Engineer: The target is a chitin-binding type-2 domain-containing protein from Anopheles.

Target sequence: LGACASDEHRNSSETTGTMWKYTVLLVAFAVFLYNSQQTHGQIFGYEPNVDYPAYDKIPSGLTFRCADRQPGYYADIETRCQVWHWCLPTGYMFSFLCPNGTVFNQAYRVCDWWTNVNCPESEAMYSINDDLYRDVEGNLIVG

Starting binder: MITIKDLHFMGPEGEDPPPFGPMVHAVLSKKKFEKAKKKFDKLKKKHPDKVLESSEHKVKDDDGDDLFVVAFYFKSNKLALELFKYIKSL

Predicted complex (target, then binder):
């Protein structure tokens, strides 16, 4: 159906053709700008969930437990360290997900660029937590 | 259940930039969480390239009141310390 009036149709057809070219250019420019912003904080040439973990949520079924561990902060190896766990002195656990492109750096207990973190070695560094919740006399600090 | 021991700055101290992100980790009452989140959101609006995101768990304390276990993520030690000091003052 002719969606345009006569003058509007001719002007719309010419304008639509010209506007389509500019619309395509504007969309391509917007996609370029969007991709430039996305790649500003992103890892060039790397694929999420292949080269680094990019979970949308903490996966179910993780086997990490706070039992028999000192209270503190622990990278979750099963998630390639994107999940970290807070073990409270009471034994309760809270889990958090690092922002995409980052994983938990056990040595500094922060989310860090995945390229800076050797996730499999995190378990050897768990002992950094041994004094976190203890006073100078070694007594557990609770609440 | 809000104590100074439940408010942690995580990352290198001082003005040295960390590789990615210092973090402020806290257990907050509902009212303190709302204030902290409002301050965090203001910082994010003002410095979108240096303030990343937050996440929280909502739980109940022994009296049945809401508590929030929260992590605030940053690219800037200065801004993370600003939020840390703000929360400490609540």
């Amino acid at each position: 159906l002719g969606a345009c009036a006569s003058d509007e149709h001719r002007n719309s057809s010419e304008t639509t053709g010209t506007m389509w070219k500019y619309t395509v250019l504007l969309v391509a420019f917007a996609v370029f700008l969007y991709n430039s912003q996305q790649t500003h904080g992103q890892i060039f040439g790397y694929e999420p969930n292949v080269d680094y973990p990019a979970y949308d949520k903490i996966p179910s079924g993780l086997t990490f437990r706070c039992a028999d561990r000192q209270p503190g902060y622990y990278a979750d190896i099963e998630t390639r360290c994107q999940v970290w766990h807070w073990c409270l002195p009471t034994g309760y656990m809270f889990s958090f997900l690092c922002p995409n492109g980052t994983v938990f750096n056990q040595a500094y207990r922060v989310c860090d660029w995945w390229t800076n973190v050797n996730c499999p070695e995190s378990e050897a560094m768990y002992s950094i937590n041994d004094d976190l919740y203890r006073d100078v006399e070694g007594n557990l600090i609770v609440g | 259940m809000i104590t100074i021991k439940d408010l942690h700055f995580m990352g290198p101290e001082g003005e040295d930039p960390p590789p990615f992100g210092p973090m402020v980790h806290a257990v907050l009452s509902k009212k303190k969480f709302e204030k902290a989140k409002k301050k965090f959101d203001k910082l994010k609006k003002k410095h979108p390239d240096k303030v990343l995101e937050s996440s929280e768990h909502k739980v109940k304390d022994d009296d049945g009141d809401d508590l929030f276990v929260v992590a605030f993520y940053f690219k800037s030690n200065k801004l993370a310390l600003e939020l840390f000091k703000y929360i400490k003052s609540l």

Analyst: All structures and binding outcomes here are computed predictions, not measurements.

Engineer: Is H8I+V69L predicted to bind more strongly than the starting design?

Analyst: No, far more weakly. In the starting binder, His8 hydrogen-bonds to target Tyr73, and Val69 sits against target Trp86, Phe94 and Phe96. With both strand residues changed, no reliable binding arrangement emerges, and neither change can be singled out. The start remains the incumbent.

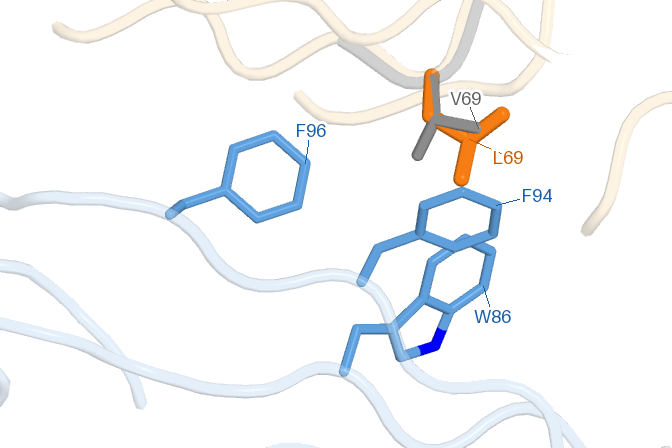
V69L overlaid on the earlier pose, with the old side chain gray, the new one orange, and target Trp86, Phe94 and Phe96 blue. Each close-up shows one of several predicted models, with close polar atoms joined by dashes; the description keeps to bonds found in a majority of the models.

Engineer: Is H8L alone predicted to improve on the incumbent?

Analyst: No, it is roughly equal. Leucine gives up the hydrogen bond and makes no lasting contact. Elsewhere, binder Leu7 reaches target Tyr73 and binder Ile4 reaches target Trp86, which may compensate. The binder keeps His8.

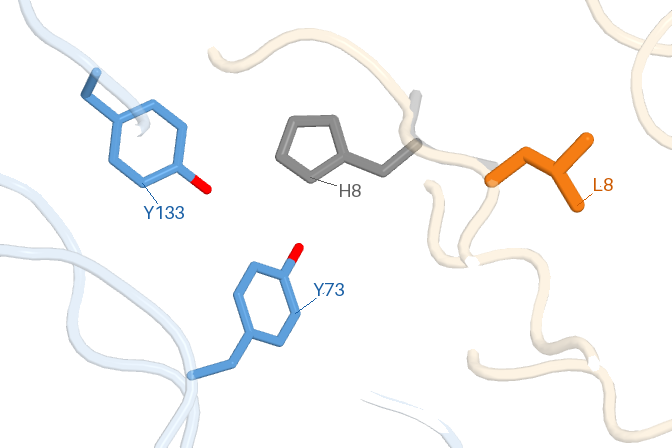
H8L with target Tyr73 and Tyr133.

Engineer: Does Y73F, in the binder, lose predicted affinity?

Analyst: Yes, it does. Binder Tyr73, on the fourth strand, hydrogen-bonds to target Trp84 and rests against target Pro99 and Cys111. Phenylalanine lacks the hydroxyl and only grazes Cys111. In this version of the binder, the bond may hold the ring in place, and tyrosine stays.

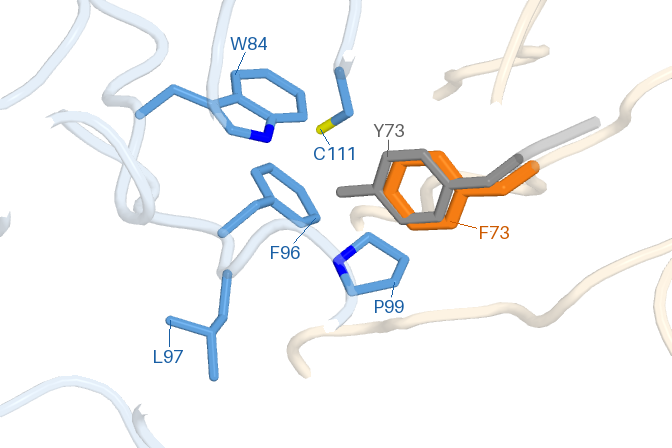
Y73F with target Trp84, Pro99 and Cys111.

Engineer: In modelled binding, is V70P+A71G an improvement or a regression?

Analyst: A regression. Binder Ala71 fits against target Trp84 and Phe96, whereas glycine only brushes Phe96, as binder position 70 does before and after. Binder Val69 also loses that ring. Both proline and glycine tend to destabilize strands, so either could contribute.

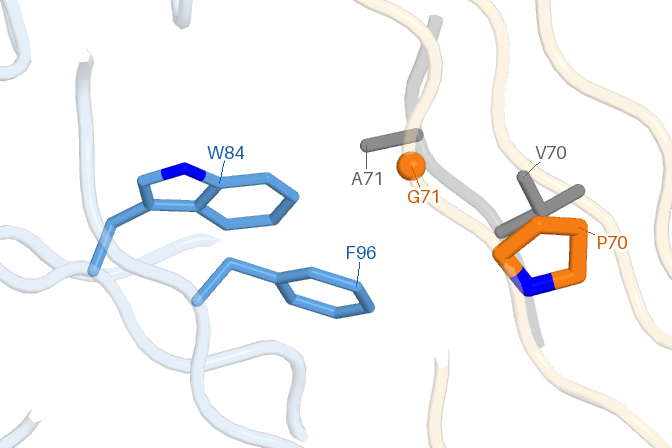
V70P+A71G with target Trp84 and Phe96.

Engineer: Is H25Y+Y73R expected to be a stronger binder than the incumbent?

Analyst: No, a far weaker one. Binder His25, on the second strand, lies against target Tyr73 and Trp86, while binder Tyr73 bonds to target Trp84. A larger ring might crowd this aromatic surface, or a charge might suit it poorly, but the design cannot be placed reliably enough to tell.

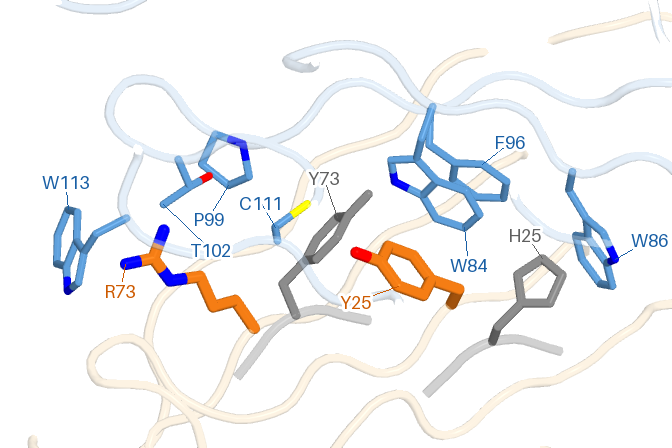
H25Y+Y73R with target Trp84, Trp86, Phe96 and Pro99.

Engineer: Do the predictions make G21I an improvement?

Analyst: Yes, a large one. Binder Gly21, in a loop, only skims target Val110 and Cys111. Isoleucine nestles against target Thr102, Cys111 and Trp113, and its backbone hydrogen-bonds to that of Cys111. It probably covers a patch that glycine leaves open while steadying the loop. This design becomes the incumbent.

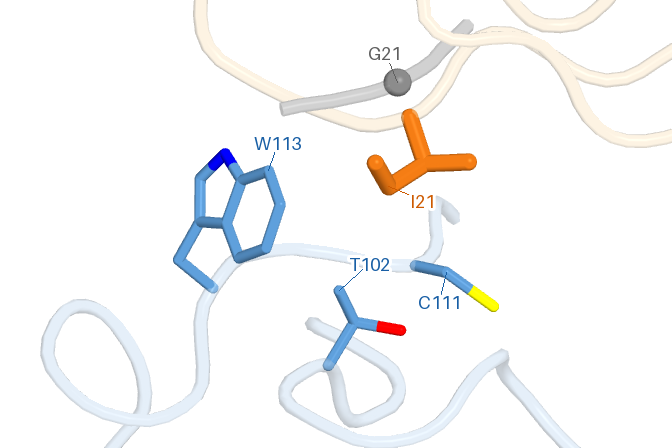
G21I with target Thr102, Cys111 and Trp113.

Engineer: Does M1I+L52Y lose computed affinity?

Analyst: Yes, affinity is predicted to fall. Binder Met1 has a backbone hydrogen bond to target Tyr92, while isoleucine makes no stable contact. On the third strand, binder Tyr52 keeps leucine's contact with target Pro99 and adds a bond to the backbone of target Asn100. The contacts leave the cause unclear, and both changes are dropped.

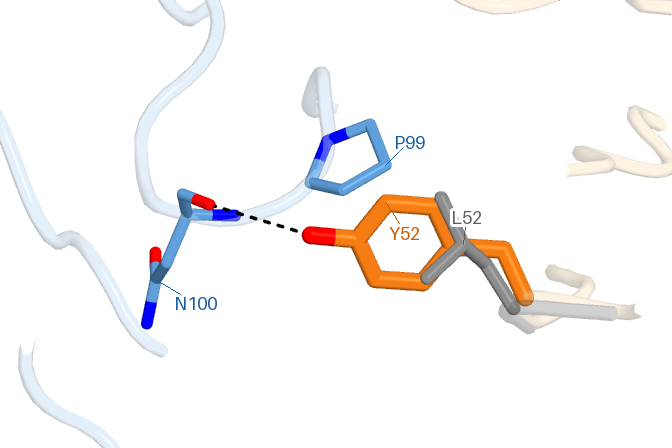
L52Y with target Pro99 and Asn100.

Engineer: Is P19G a predicted improvement or a regression?

Analyst: Neither; it performs on par. Binder Pro19 lightly touches target Asp112, Trp113 and Asn116. Glycine, which has the amide hydrogen that proline lacks, pairs its backbone with that of Trp113. Extra loop flexibility may offset the new bond. The incumbent stands.

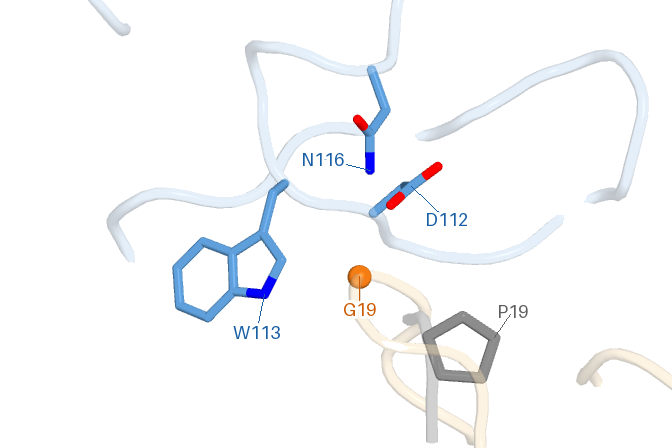
P19G with target Asp112, Trp113 and Asn116.

Engineer: Is M1R modelled as a stronger binder?

Analyst: No, an equivalent one, so it is not kept. Arginine loses the backbone bond to target Tyr92 and finds no steady partner, which suggests that this terminal contact matters little.

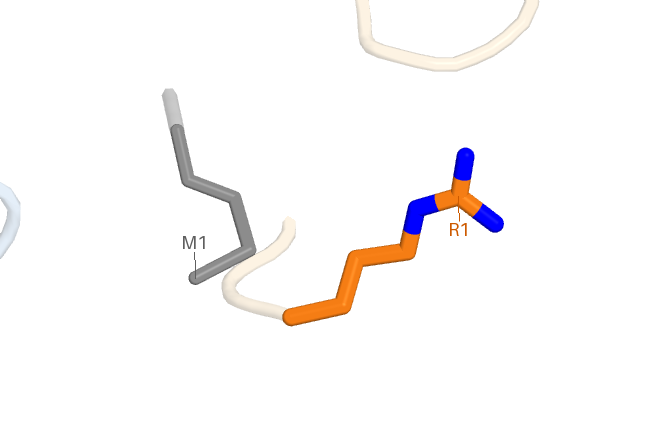
M1R, with the old binder overlaid on the new pose and no target residue close enough to draw.

Engineer: Is M10H+S55Q predicted to improve on the incumbent?

Analyst: Yes, it is an improvement. Binder His10 keeps methionine's contact with target Tyr73 and adds a hydrogen bond to the backbone of target Arg109. Binder Ser55 scarcely reaches target Phe96, but the longer glutamine lies against target Phe96 and Leu97 and bonds to the Leu97 backbone. Either change could be responsible, and both carry forward.

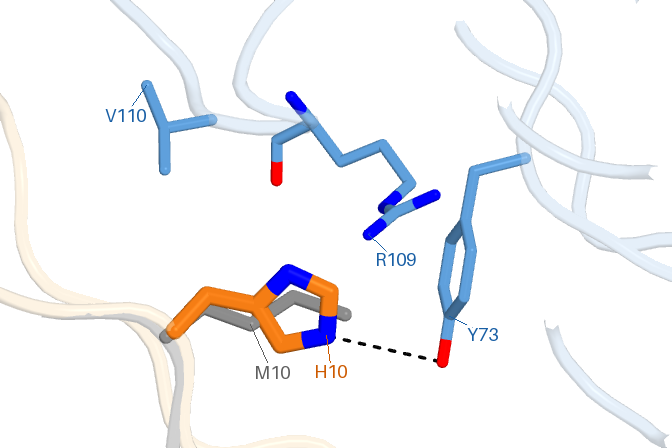
M10H with target Tyr73, Arg109 and Val110.

Engineer: On this new incumbent, does P19G lose predicted affinity?

Analyst: No, it is preserved. The backbone bond to target Trp113 appears again, and binder Pro18 gains contact with that tryptophan as binder Ile21 loses it. The exchange seems to balance out, and the incumbent is unchanged.

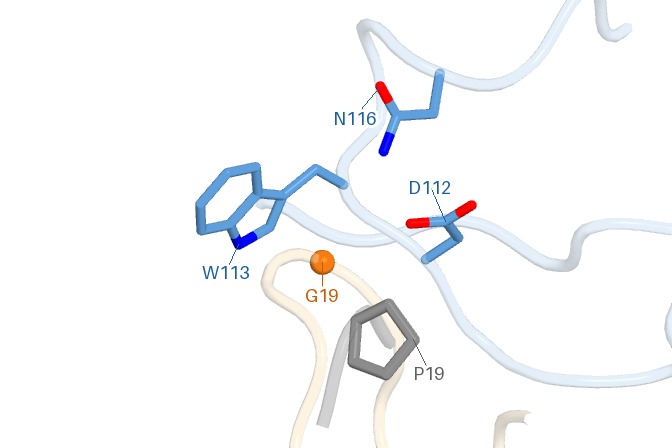
P19G with target Asp112, Trp113 and Asn116, the old binder overlaid on the new pose.

Engineer: In computed binding, is P19G+H25N an improvement or a regression?

Analyst: An improvement. Binder Gly19 again bonds to target Trp113. Binder Asn25, like histidine, hydrogen-bonds to target Tyr73 and contacts target Trp86. Since P19G alone is neutral, H25N appears to make the difference, at least alongside glycine. The smaller side chain may let its neighbors settle, as binder His8 now bonds to target Tyr73 and meets target Tyr133, although binder His10 loses its bond to target Arg109. Both changes join the incumbent.

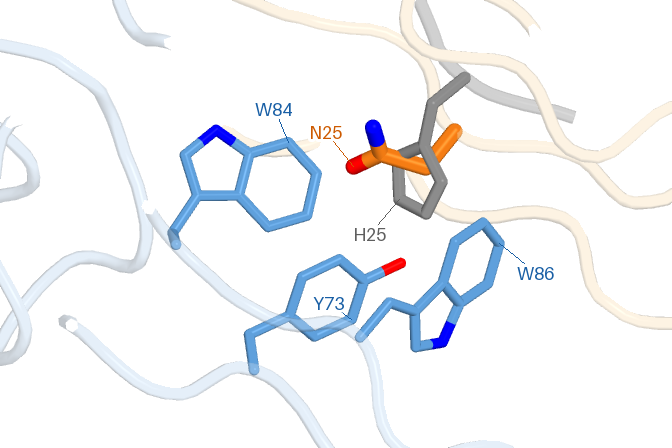
H25N with target Tyr73, Trp84 and Trp86.

Engineer: Is F20W+Y73F predicted to bind more strongly?

Analyst: No, about equally. Binder Trp20 keeps phenylalanine's contacts with target Tyr108, Val110 and Asp112 and adds a hydrogen bond to Asp112. Binder Phe73 rests on target Trp84 and Pro99 but loses tyrosine's bonds to target Trp84 and Leu97. A gain may be cancelling a loss. Neither change is kept.

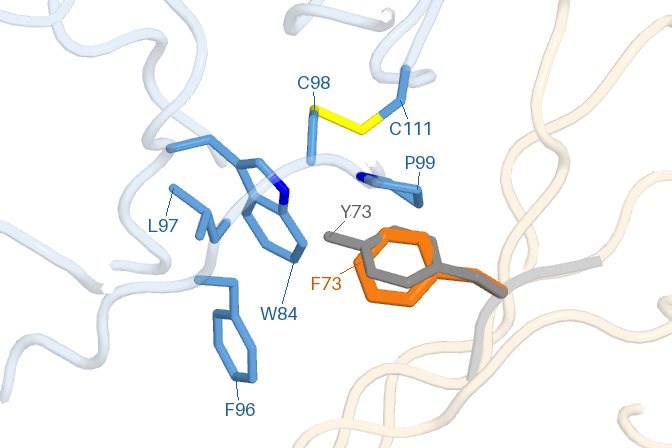
Y73F with target Trp84, Leu97 and Pro99.

Engineer: Is Q55V+Y73M expected to be an improvement?

Analyst: No, it is roughly equal and is set aside. Binder Val55 retains only target Phe96, and binder Met73 only target Pro99, so both positions lose their hydrogen bonds. New contacts from binder Ile21 to target Pro99 and binder Met23 to target Val110 may compensate, though they do not clearly explain the tolerance.

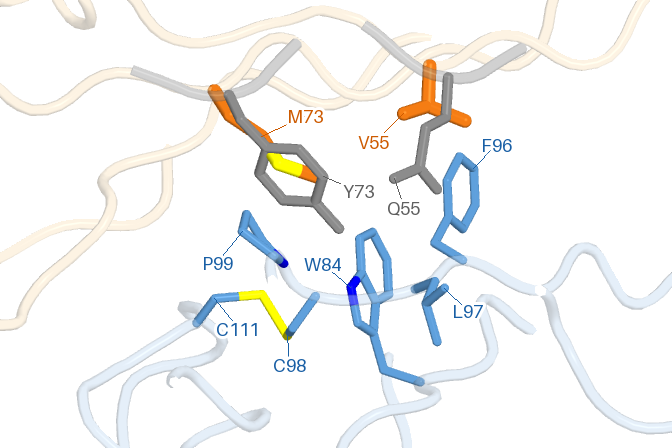
Q55V+Y73M with target Trp84, Phe96, Leu97 and Pro99.

Engineer: Does I21L lose modelled affinity?

Analyst: No, it holds steady. Leucine keeps the contacts with target Thr102 and Cys111, including the backbone bond, and also reaches target Pro99. Either branched hydrophobic side chain seems to fill this site, and isoleucine stays.

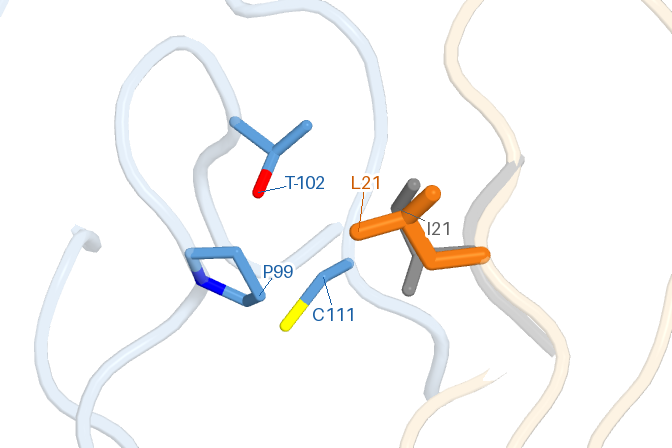
I21L with target Pro99, Thr102 and Cys111.

Engineer: Is F20Y+Y73K an improvement or a regression in predicted binding?

Analyst: A regression. Binder Tyr20 meets the same target residues as phenylalanine. Binder Lys73 keeps the bond to the backbone of target Leu97, but loses the one to target Trp84 and the ring's packing. A charge on this largely nonpolar patch is a plausible cause, though it is not tested alone.

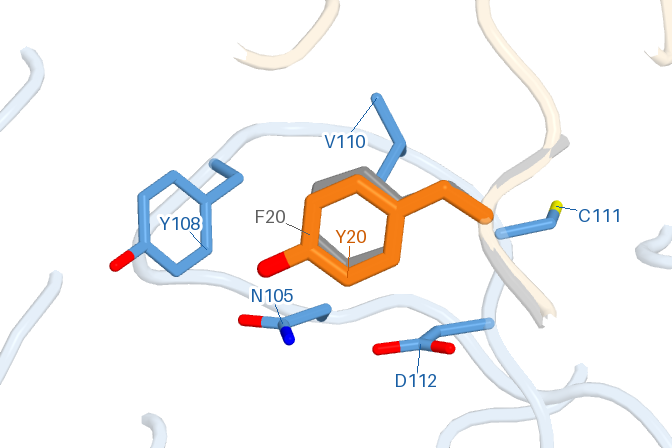
F20Y with target Tyr108, Val110 and Asp112.

Engineer: Is P18A+F20Y computed to be a stronger binder?

Analyst: No, an equivalent one. Binder Ala18 only grazes target Trp113, where proline sits snugly, and binder Tyr20 keeps target Val110 and Asp112 but loses Tyr108. Binder Ile2 picks up target Tyr92 and Phe94, perhaps making up the difference. The incumbent stands.

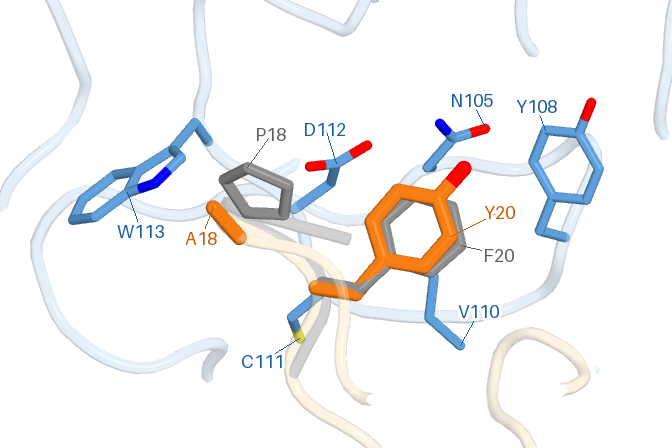
P18A+F20Y with target Tyr108, Val110, Asp112 and Trp113.

Engineer: Is D6E predicted to improve on the incumbent?

Analyst: No, it is roughly equal. In this binder loop, either acid lies against target Trp86 and Tyr133 and hydrogen-bonds to the latter. The extra length seems to offer little, so aspartate stays.

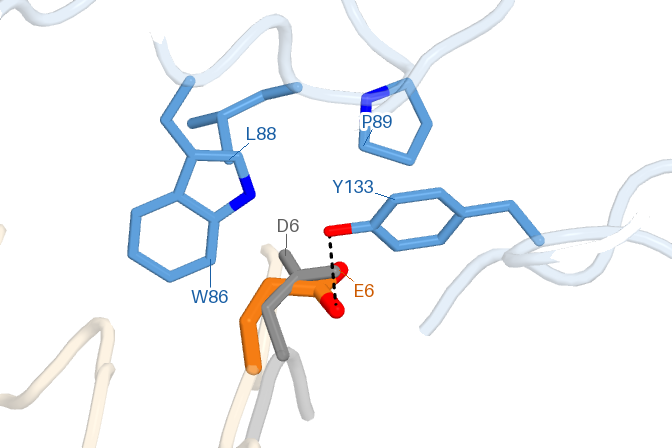
D6E with target Trp86, Leu88, Pro89 and Tyr133.

Engineer: Which design ranks best overall?

Analyst: The one carrying M10H+P19G+G21I+H25N+S55Q. It is predicted to bind far better than the start, with a confidently modelled interface.

Final sequence: MITIKDLHFHGPEGEDPPGFIPMVNAVLSKKKFEKAKKKFDKLKKKHPDKVLESQEHKVKDDDGDDLFVVAFYFKSNKLALELFKYIKSL

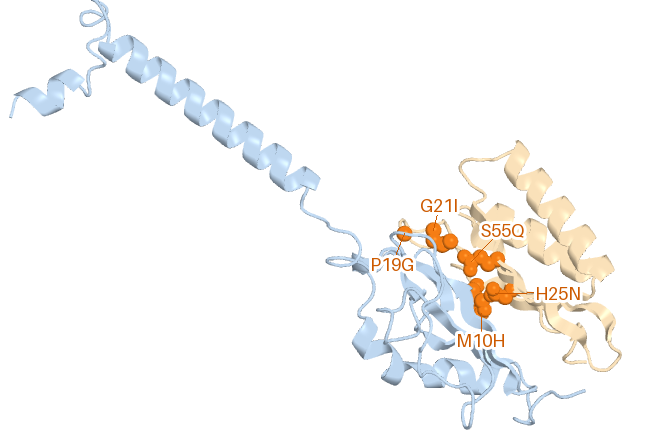
The whole final complex, with the target pale blue, the binder pale orange and the side chains that differ from the start as orange spheres.

Engineer: What does this target want from a binder?

Analyst: The predictions favor a sheet that covers the target's aromatic face. Binder Val27, Val59, Val69 and Ala71 supply compact nonpolar side chains across target Trp84, Trp86, Phe94 and Phe96. Binder His8, His10 and Asn25 gather polar groups around target Tyr73, while binder Gln55 and His57 bond to the target backbone at Leu97 and Ser95.

The largest predicted gain comes from filling binder position 21, where isoleucine or leucine covers target Thr102 and Cys111. Beside it, binder position 20 accepts several aromatic rings, and Gly19 allows a backbone bond that brings no gain alone. Tyrosine suits binder position 73, although phenylalanine and methionine are tolerated in certain pairs.

The predictions disfavor the designs with lysine or arginine at binder position 73, with proline and glycine in the fourth strand, or with larger residues at binder positions 25 and 69. Each of those warnings comes from paired changes, so the individual causes remain uncertain.